# Mutating a minibinder against ribosomal protein bS16

The target is the bacterial small ribosomal subunit protein bS16.

Target sequence: MIKIRLSRHGMKKKPFYQIIIANVRSSRNGKFIERVGFFNPFAKKNEEKIRISTKRIQYWLEKGAKKTNRIKNLLIQFKKISSNNIKI

Starting minibinder, 90 residues: SLLEDFIEEVKSYVAREHRRLGDEELADRVMKMIKDFLREVKARGEDIRDAAMNLVELIFELADRGLIPNEMEQKYIDRLRDVLEEVEGQ

This is the structural model for those sequences.
Amino acid sequence: MIKIRLSRHGMKKKPFYQIIIANVRSSRNGKFIERVGFFNPFAKKNEEKIRISTKRIQYWLEKGAKKTNRIKNLLIQFKKISSNNIKI
Amino acid sequence: SLLEDFIEEVKSYVAREHRRLGDEELADRVMKMIKDFLREVKARGEDIRDAAMNLVELIFELADRGLIPNEMEQKYIDRLRDVLEEVEGQ
Repeated sequence: MIKIRLSRHGMKKKPFYQIIIANVRSSRNGKFIERVGFFNPFAKKNEEKIRISTKRIQYWLEKGAKKTNRIKNLLIQFKKISSNNIKI
Repeated sequence: SLLEDFIEEVKSYVAREHRRLGDEELADRVMKMIKDFLREVKARGEDIRDAAMNLVELIFELADRGLIPNEMEQKYIDRLRDVLEEVEGQ
């Protein structure tokens, strides 16, 4: 089973979490299939808090990947930010 | 450790109070606890950003266990970021 999850990435002043596609049986330190974005909960106001490749997320969801409510909420937040920045 | 003890204190508090308190009041009380804790971490000269990162994991666990509504998860994280910024600037 394939899942979309957060993976902690601990570099100073770098995004805290990568959003990854991984096999459920992969260890947390194991390999992942693809990075599809990031989430920095402590981003400053002039920094990007969240970025998601929605095309890649959709591809993996169509392949049966599971997402948690946490990932769903991040997708909603990202889409809201993108819509506000590119209003027509 | 001080961090582990604090995390268990918050979990115990939320488990006791989440049915009695409204969501916003619970959040207010938890953020007060977090703010006081991060001030203590700073006063000890310890890495408050590392501590805050572990508190993001705590918030994830509270939501995963149903102790806070899923809708509140991001609100807690946003408030944690604001508290961290406030403590760093003091």

Every structure here is predicted, and each verdict on binding is computed from the modelled interface rather than measured.

1. The first candidate mutates the binder's aspartate 78 to glutamine, leucine 80 to arginine and leucine 84 to serine, all on helix 4. Asp78 forms a salt bridge with target Lys49, and both leucines rest against target Phe42. If these mutations are introduced, the predicted verdict is severe impairment, and the starting design remains the parent. No reliable docking emerges. Stripping hydrophobic cover from Phe42 is a plausible cause, but it cannot be separated from the loss of the charge pair.

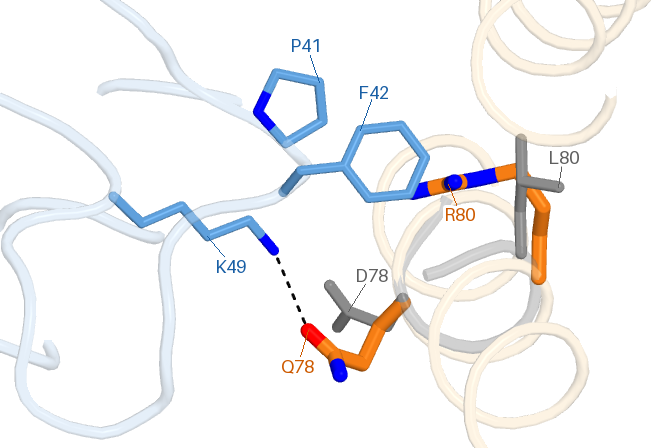
Leucine 80 to arginine and aspartate 78 to glutamine, with old side chains gray, new ones orange, and target Pro41, Phe42 and Lys49 blue. In every panel, a dashed line is a polar contact in that particular model; the description keeps to bonds found in a majority of the models.

2. Next comes leucine 80 to tyrosine alone, again beside target Phe42. With this mutation, predicted affinity falls. Tyr80 still meets the ring, and binder Asp47, Arg49 and Asp50 pick up target Lys13, but helix 3 loses contacts with target Leu6, Phe16 and Tyr17. The larger side chain probably nudges the binder out of its hydrophobic seat.

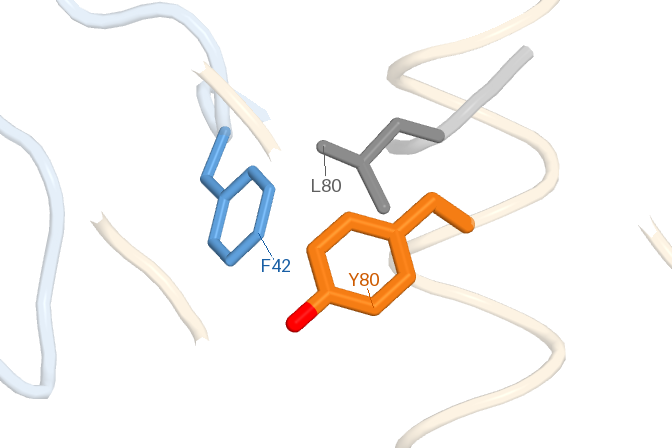
Leucine 80 to tyrosine, beside target Phe42.

3. This candidate combines glutamate 57 to valine, glutamate 73 to leucine and arginine 81 to leucine. Glu57 hydrogen-bonds to target Tyr17, Glu73 pairs with target Arg70, and Arg81 lies across target Phe42, near the like charge of target Lys49. Introduced into the parent, the set produces a large loss in predicted binding. The binder's placement becomes uncertain, perhaps because aliphatic side chains cannot replace the glutamates' polar links.

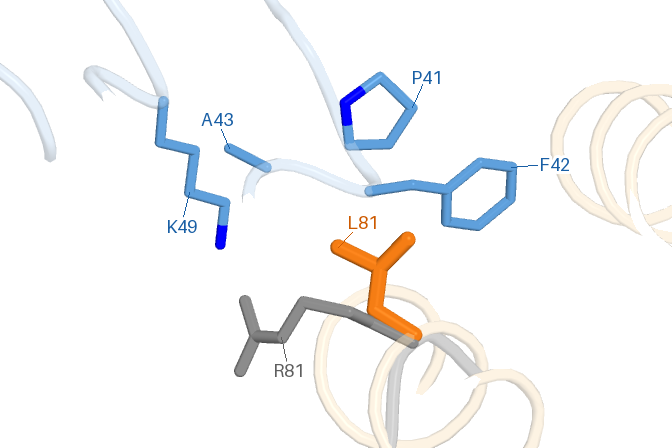
Arginine 81 to leucine, overlaid on the parent's pose, with target Pro41, Phe42, Ala43 and Lys49.

4. Asparagine 70 to glutamate alters a helix 4 residue that only grazes target Asn69 and Asn73. If it is introduced, the computed verdict is essentially no change, and the parent is kept. Glu70 does hydrogen-bond to target Asn69, but that bond may only repay the cost of taking water off the carboxylate.

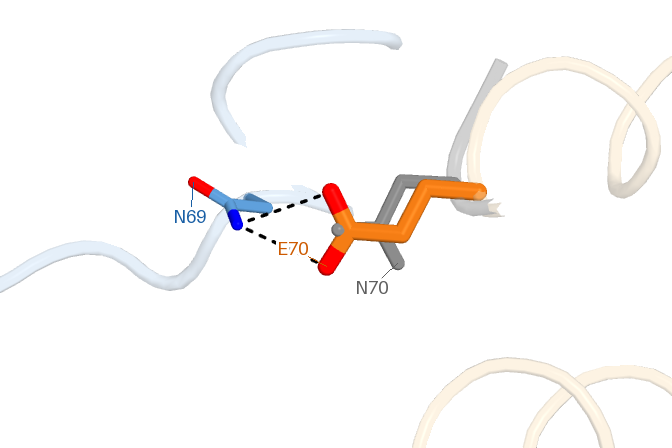
Asparagine 70 to glutamate, beside target Asn69.

5. Here the mutations are isoleucine 48 to threonine, glutamate 57 to aspartate and glutamate 73 to tyrosine. On helix 3, Ile48 has no consistent partner and Glu57 bonds to target Tyr17; on helix 4, Glu73 pairs with target Arg70. With these mutations, predicted affinity rises, and the candidate becomes the parent. Asp57 keeps the Tyr17 bond and adds a salt bridge to target Arg8. Tyr73 lies against the target's Asn73 and Leu74, hydrogen-bonding to its Asn73 backbone and to its Gln77. Binder Phe60 gains target Phe39 but loses a backbone bond with target Arg70, while binder Asp64 and Asn70 bond to target Asn69. Thr48 still makes no lasting contact, so the other two mutations are likelier contributors, though neither is tested alone.

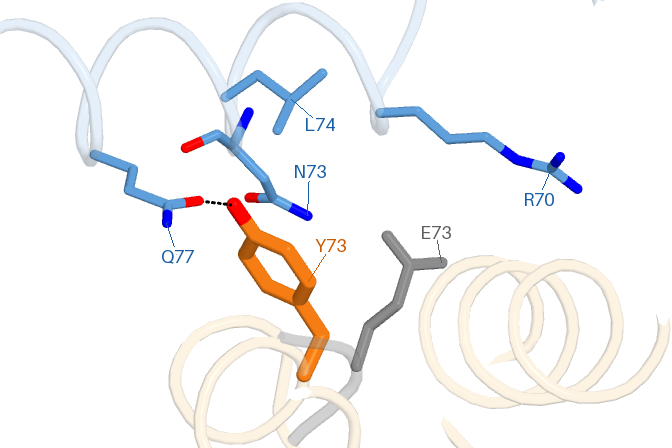
Glutamate 73 to tyrosine, with target Arg70, Asn73, Leu74 and Gln77.

6. Alanine 52 to valine, aspartate 57 to glutamine and phenylalanine 60 to glycine all fall on helix 3. Ala52 touches target Phe42, Asp57 links target Arg8 and Tyr17, and Phe60 sits among target Leu6, Tyr17, Phe39 and Arg70. Introduced into the parent, they produce a steep loss in modelled binding. No dependable complex forms. Glycine presumably leaves a cavity and loosens the helix, while glutamine gives up the salt bridge.

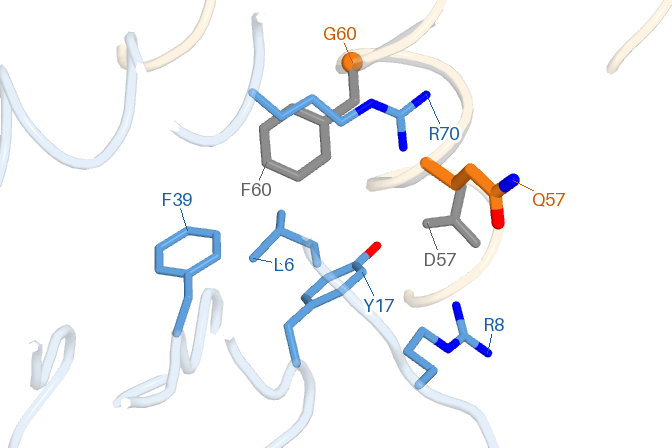
Aspartate 57 to glutamine and phenylalanine 60 to glycine, overlaid on the parent's pose, with target Leu6, Arg8, Tyr17, Phe39 and Arg70.

7. Alanine 63 to threonine changes a helix 3 residue in marginal contact with target Asn69. If it is introduced, the predicted verdict is little change, and it is not carried forward. Thr63 merely brushes target Asn69 and Asn73, although binder Asn70 now bonds to the latter. The position seems too peripheral for this substitution to matter.

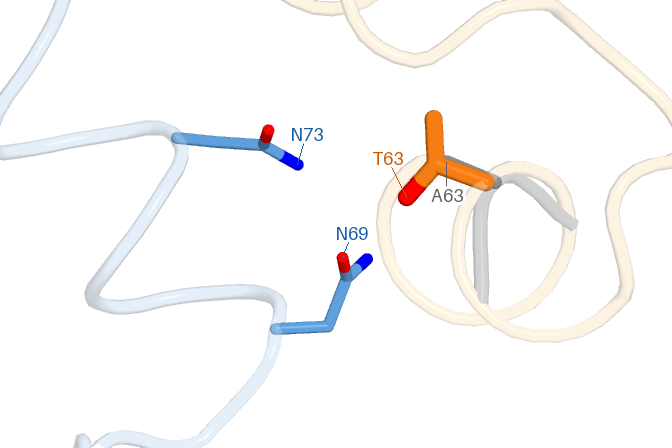
Alanine 63 to threonine, near target Asn69 and Asn73.

8. This candidate carries alanine 52 to histidine, methionine 53 to phenylalanine and valine 56 to leucine. All three parent residues touch target Phe42; Met53 and Val56 also meet target Tyr17 and Pro41, and Met53 reaches target Arg8 and Phe16. With these mutations, expected affinity falls sharply. The binder cannot be placed with confidence. Each side chain grows, so crowding of a close-fitting face is a reasonable guess.

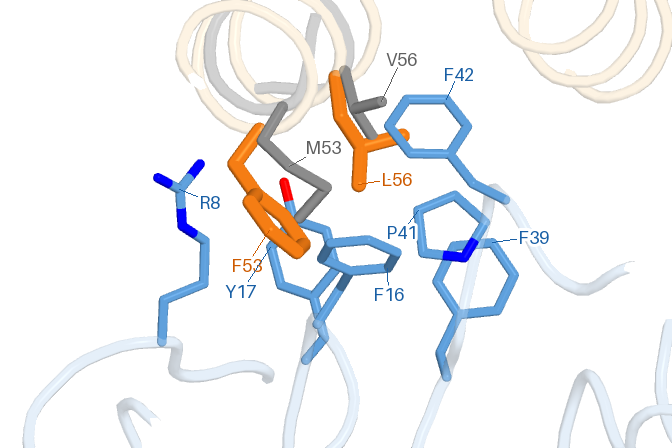
Methionine 53 to phenylalanine and valine 56 to leucine, overlaid on the parent's pose, with target Arg8, Phe16, Tyr17, Phe39, Pro41 and Phe42.

9. Alanine 52 to methionine comes with asparagine 54 to lysine and glutamate 61 to leucine. Ala52 abuts target Phe42, while Asn54 and Glu61 just reach target Arg8 and Arg70, respectively. Introduced into the parent, the trio produces a large loss in computed binding. The docking is unresolved. Methionine may crowd Phe42, and the other mutations make the binder more positive beside the target's arginines.

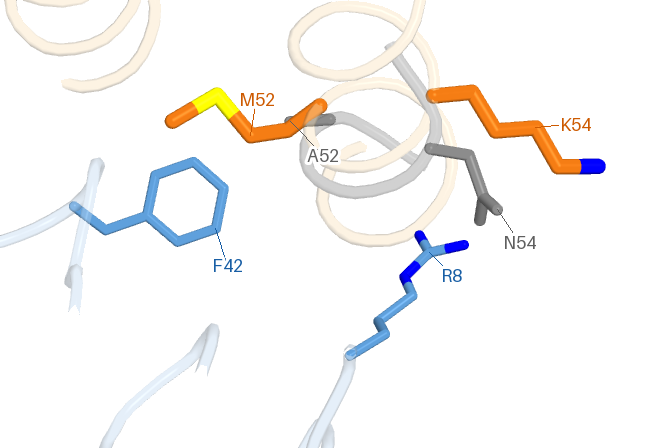
Alanine 52 to methionine and asparagine 54 to lysine, with target Arg8 and Phe42.

10. Glutamate 61 to arginine reverses a helix 3 charge at the fringe of target Arg70. If it is introduced, the predicted verdict is impairment. Arg61 sits close to that arginine, and repulsion probably outweighs a new contact between binder Arg49 and target Pro15. Charge can matter even where side chains hardly meet.

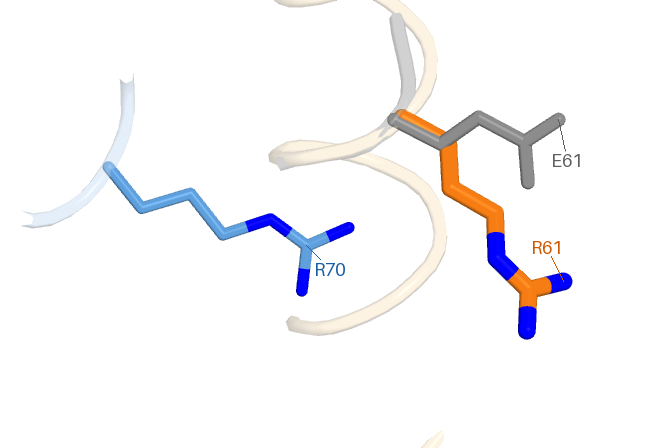
Glutamate 61 to arginine, beside target Arg70.

11. Leucine 80 to phenylalanine revisits the helix 4 contact with target Phe42. With this mutation, predicted affinity falls a long way. The rings touch, but binder Met53 loses target Pro41, binder Ile77 loses target Phe39, and binder Tyr73 loses its bond to the target backbone. As with tyrosine here, aromatic bulk appears to displace the surrounding interface.

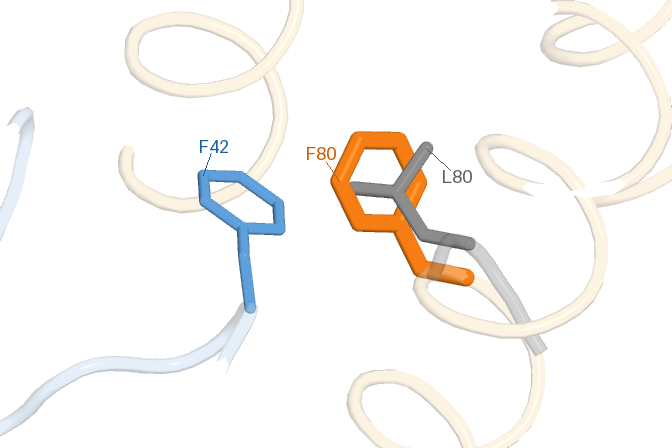
Leucine 80 to phenylalanine, beside target Phe42.

12. The next mutations are methionine 53 to tyrosine, phenylalanine 60 to asparagine and leucine 84 to histidine. Met53 spans the target surface between Arg8 and Phe42, Phe60 occupies the patch around target Leu6 and Phe39, and Leu84 flanks target Phe42. Introduced into the parent, they produce a heavy loss in predicted binding. No trustworthy arrangement is found, plausibly because each puts a polar group into a largely hydrophobic contact.

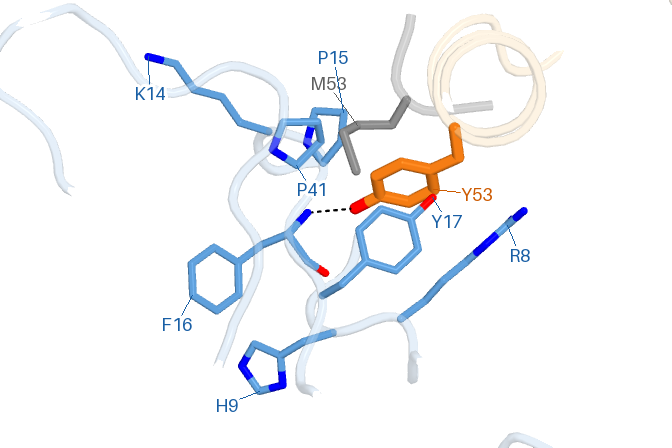
Methionine 53 to tyrosine, with target Arg8, His9, Lys14, Pro15, Phe16, Tyr17 and Pro41.

13. Aspartate 64 to serine changes a helix 3 residue that hydrogen-bonds to target Asn69 and pairs with target Arg70. If it is introduced, the modelled verdict is severe impairment. Ser64 only skims Asn69, and binder Phe60, Asn70 and Tyr73 lose target Tyr17, Asn69 and Leu74, respectively. New links from binder Arg49 and Asp50 to target Lys13 and Arg8 do not compensate. The carboxylate probably anchors this end of the helix.

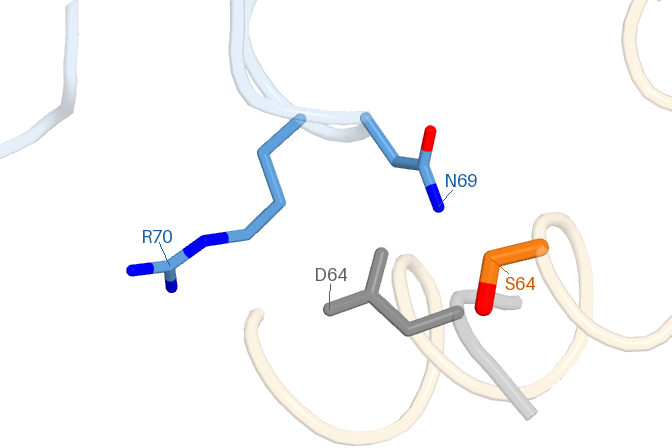
Aspartate 64 to serine, with target Asn69 and Arg70.

14. Phenylalanine 60 to leucine isolates the residue lying among target Leu6, Tyr17, Phe39 and Arg70. With this mutation, computed affinity falls steeply. Leu60 retains only Arg70. Binder Gln74 gains a bond to target Gln77, but the bonds to target Asn69 disappear, as does binder Tyr73's contact with target Leu74. Hydrophobicity alone seems insufficient without the ring's reach and flat surface.

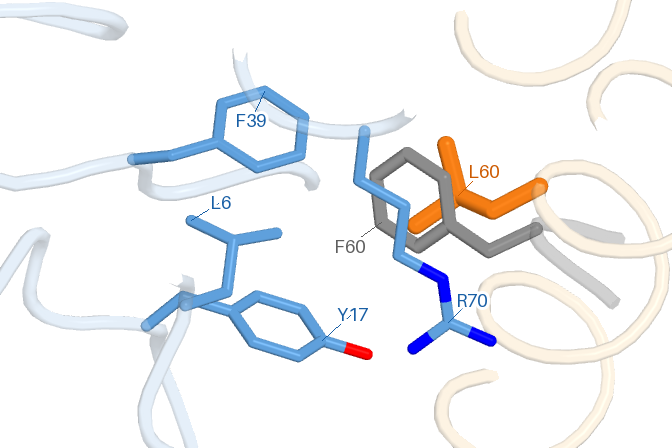
Phenylalanine 60 to leucine, with target Leu6, Tyr17, Phe39 and Arg70.

15. Phenylalanine 60 to isoleucine is joined by leucine 80 to asparagine and glutamate 85 to arginine. Phe60 covers the patch around target Leu6, Leu80 meets target Phe42, and Glu85 has no regular partner. Introduced into the parent, the combination produces a large loss in expected binding. The complex is poorly defined, probably because both hydrophobic sites are weakened at once.

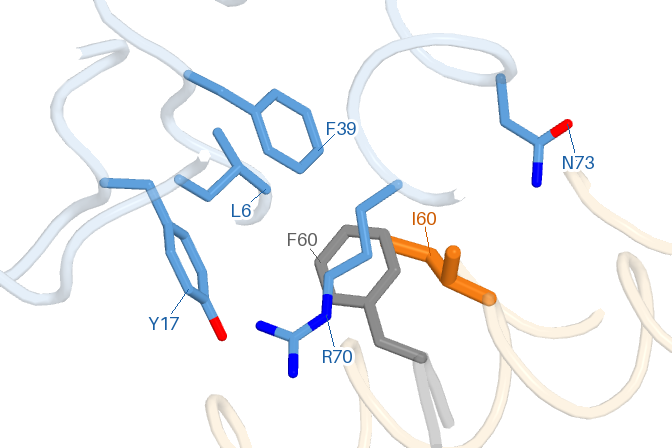
Phenylalanine 60 to isoleucine, with target Leu6, Tyr17, Phe39, Arg70 and Asn73.

16. Methionine 53 to serine shortens a side chain that touches target Arg8, Phe16, Tyr17, Pro41 and Phe42. If it is introduced, the predicted verdict is major impairment. Ser53 instead meets target Pro15 and bonds to the backbone of target Lys12. That suggests a shifted helix, with a small polar contact poorly replacing a broad buried surface.

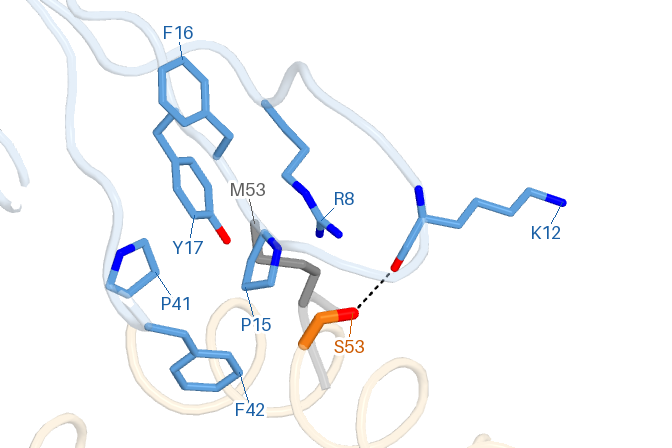
Methionine 53 to serine, with target Arg8, Lys12, Pro15, Phe16, Tyr17, Pro41 and Phe42.

17. This candidate has methionine 53 to arginine, aspartate 57 to glutamate and glutamine 74 to leucine. Met53 and Asp57 both engage target Arg8 and Tyr17, and Gln74 leans on target Gln77. With these mutations, predicted affinity falls. Arg53 touches target Pro15 but brings positive charge near Arg8, and Glu57 keeps the Tyr17 bond without the salt bridge. Leu74 adds target Phe39, while binder Val56 loses target Pro41 and the hydrogen bonds to the target's helix rearrange. Poorer electrostatics around Arg8 may be responsible, though no mutation is isolated.

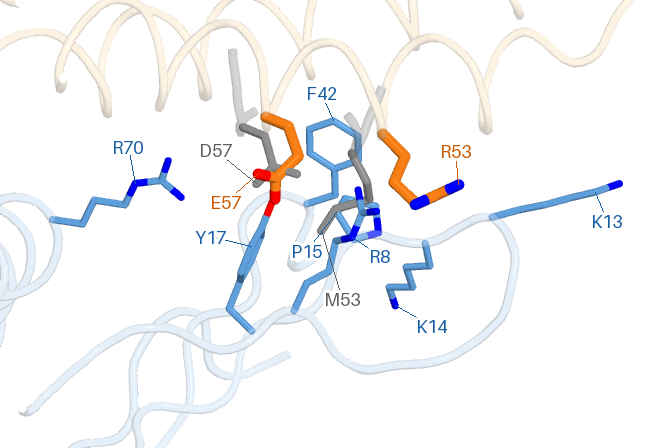
Methionine 53 to arginine and aspartate 57 to glutamate, with target residues including Arg8, Pro15, Tyr17 and Phe42.

18. Arginine 49 to tyrosine alters a residue early in helix 3 that scarcely reaches target Phe42. Introduced into the parent, it produces a gain in predicted binding, and this candidate becomes the parent. Tyr49 settles against target Lys13 and Pro15. Binder Asp50 pairs with target Arg8, binder Phe60 trades target Tyr17 for Leu74, and binder Asn70 bonds to target Asn73, although binder Met53 and Tyr73 lose target Pro41 and Leu74, respectively. Aromatic rings fit well against proline and the lysine stem, and removing a positive charge near this basic loop probably helps too.

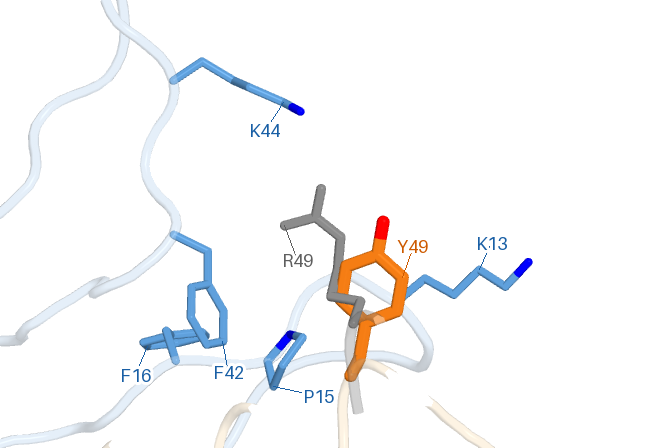
Arginine 49 to tyrosine, with target Lys13, Pro15, Phe16, Phe42 and Lys44.

19. Tyrosine 49 to phenylalanine comes with asparagine 70 to glycine and glutamate 85 to isoleucine. Tyr49 contacts target Lys13 and Pro15, Asn70 bonds to target Asn69 and Asn73, and Glu85 now pairs with target Lys44. If these are introduced, the computed verdict is severe impairment, and the parent stands. Without a credible docking, the contacts cannot identify the cause; lost polar links and a glycine in helix 4 could both contribute.

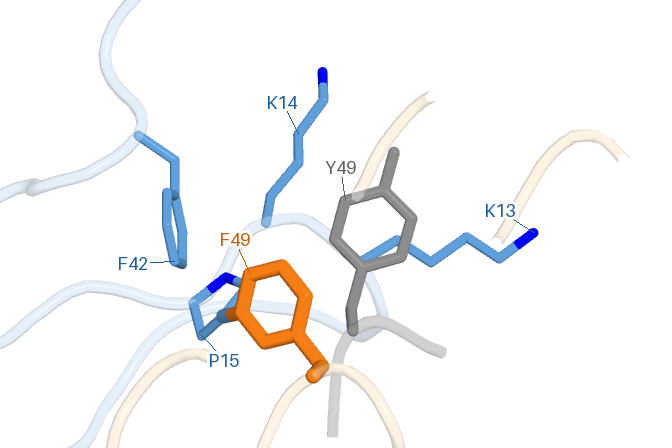
Tyrosine 49 to phenylalanine, with target Lys13, Lys14, Pro15 and Phe42.

The best design is candidate 18, predicted to bind far better than the start. It carries isoleucine 48 to threonine, arginine 49 to tyrosine, glutamate 57 to aspartate and glutamate 73 to tyrosine.

Final sequence: SLLEDFIEEVKSYVAREHRRLGDEELADRVMKMIKDFLREVKARGEDTYDAAMNLVDLIFELADRGLIPNEMYQKYIDRLRDVLEEVEGQ

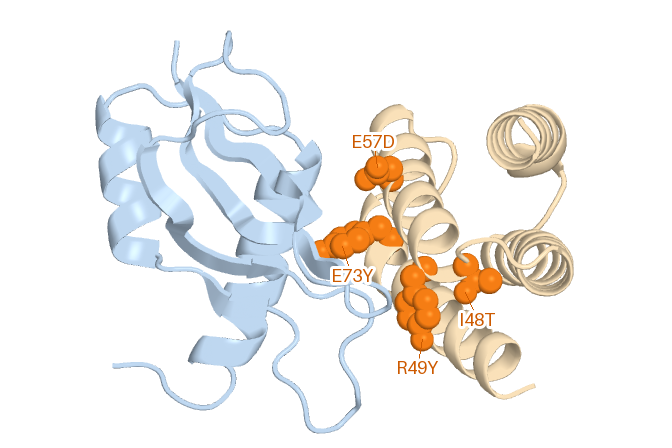
The final complex, with the target pale blue, the binder pale orange and side chains that differ from the start as orange spheres.

Against this target, the predictions favor a closely fitted hydrophobic face on binder helices 3 and 4. Single mutations support a long, flexible methionine at 53, stretching between target Arg8 and Phe42, and a phenylalanine at 60, reaching target Leu6 and Phe39. At 80, beside target Phe42, they favor leucine over either aromatic tried. Binder Ala52, Val56, Arg81 and Leu84 also surround that ring, though they are only mutated in combinations.

Around this core, the predictions favor acidic side chains facing the target's basic ones. The clearest case is binder Asp64 against target Arg70. In the final model, binder Asp50 and Asp57 also pair with target Arg8, and binder Asp78 and Glu85 with target Lys49 and Lys44. At the edges, tyrosine is favored at binder position 49, against target Lys13 and Pro15, and less certainly at 73, where it joins binder Asn70 in hydrogen-bonding to the target's helix.

The predictions argue against shrinking binder residues 53 or 60, placing a ring at 80, removing the carboxylate at 64, or adding positive charge near the target's arginines. A new peripheral contact seems worth having only when the core stays seated.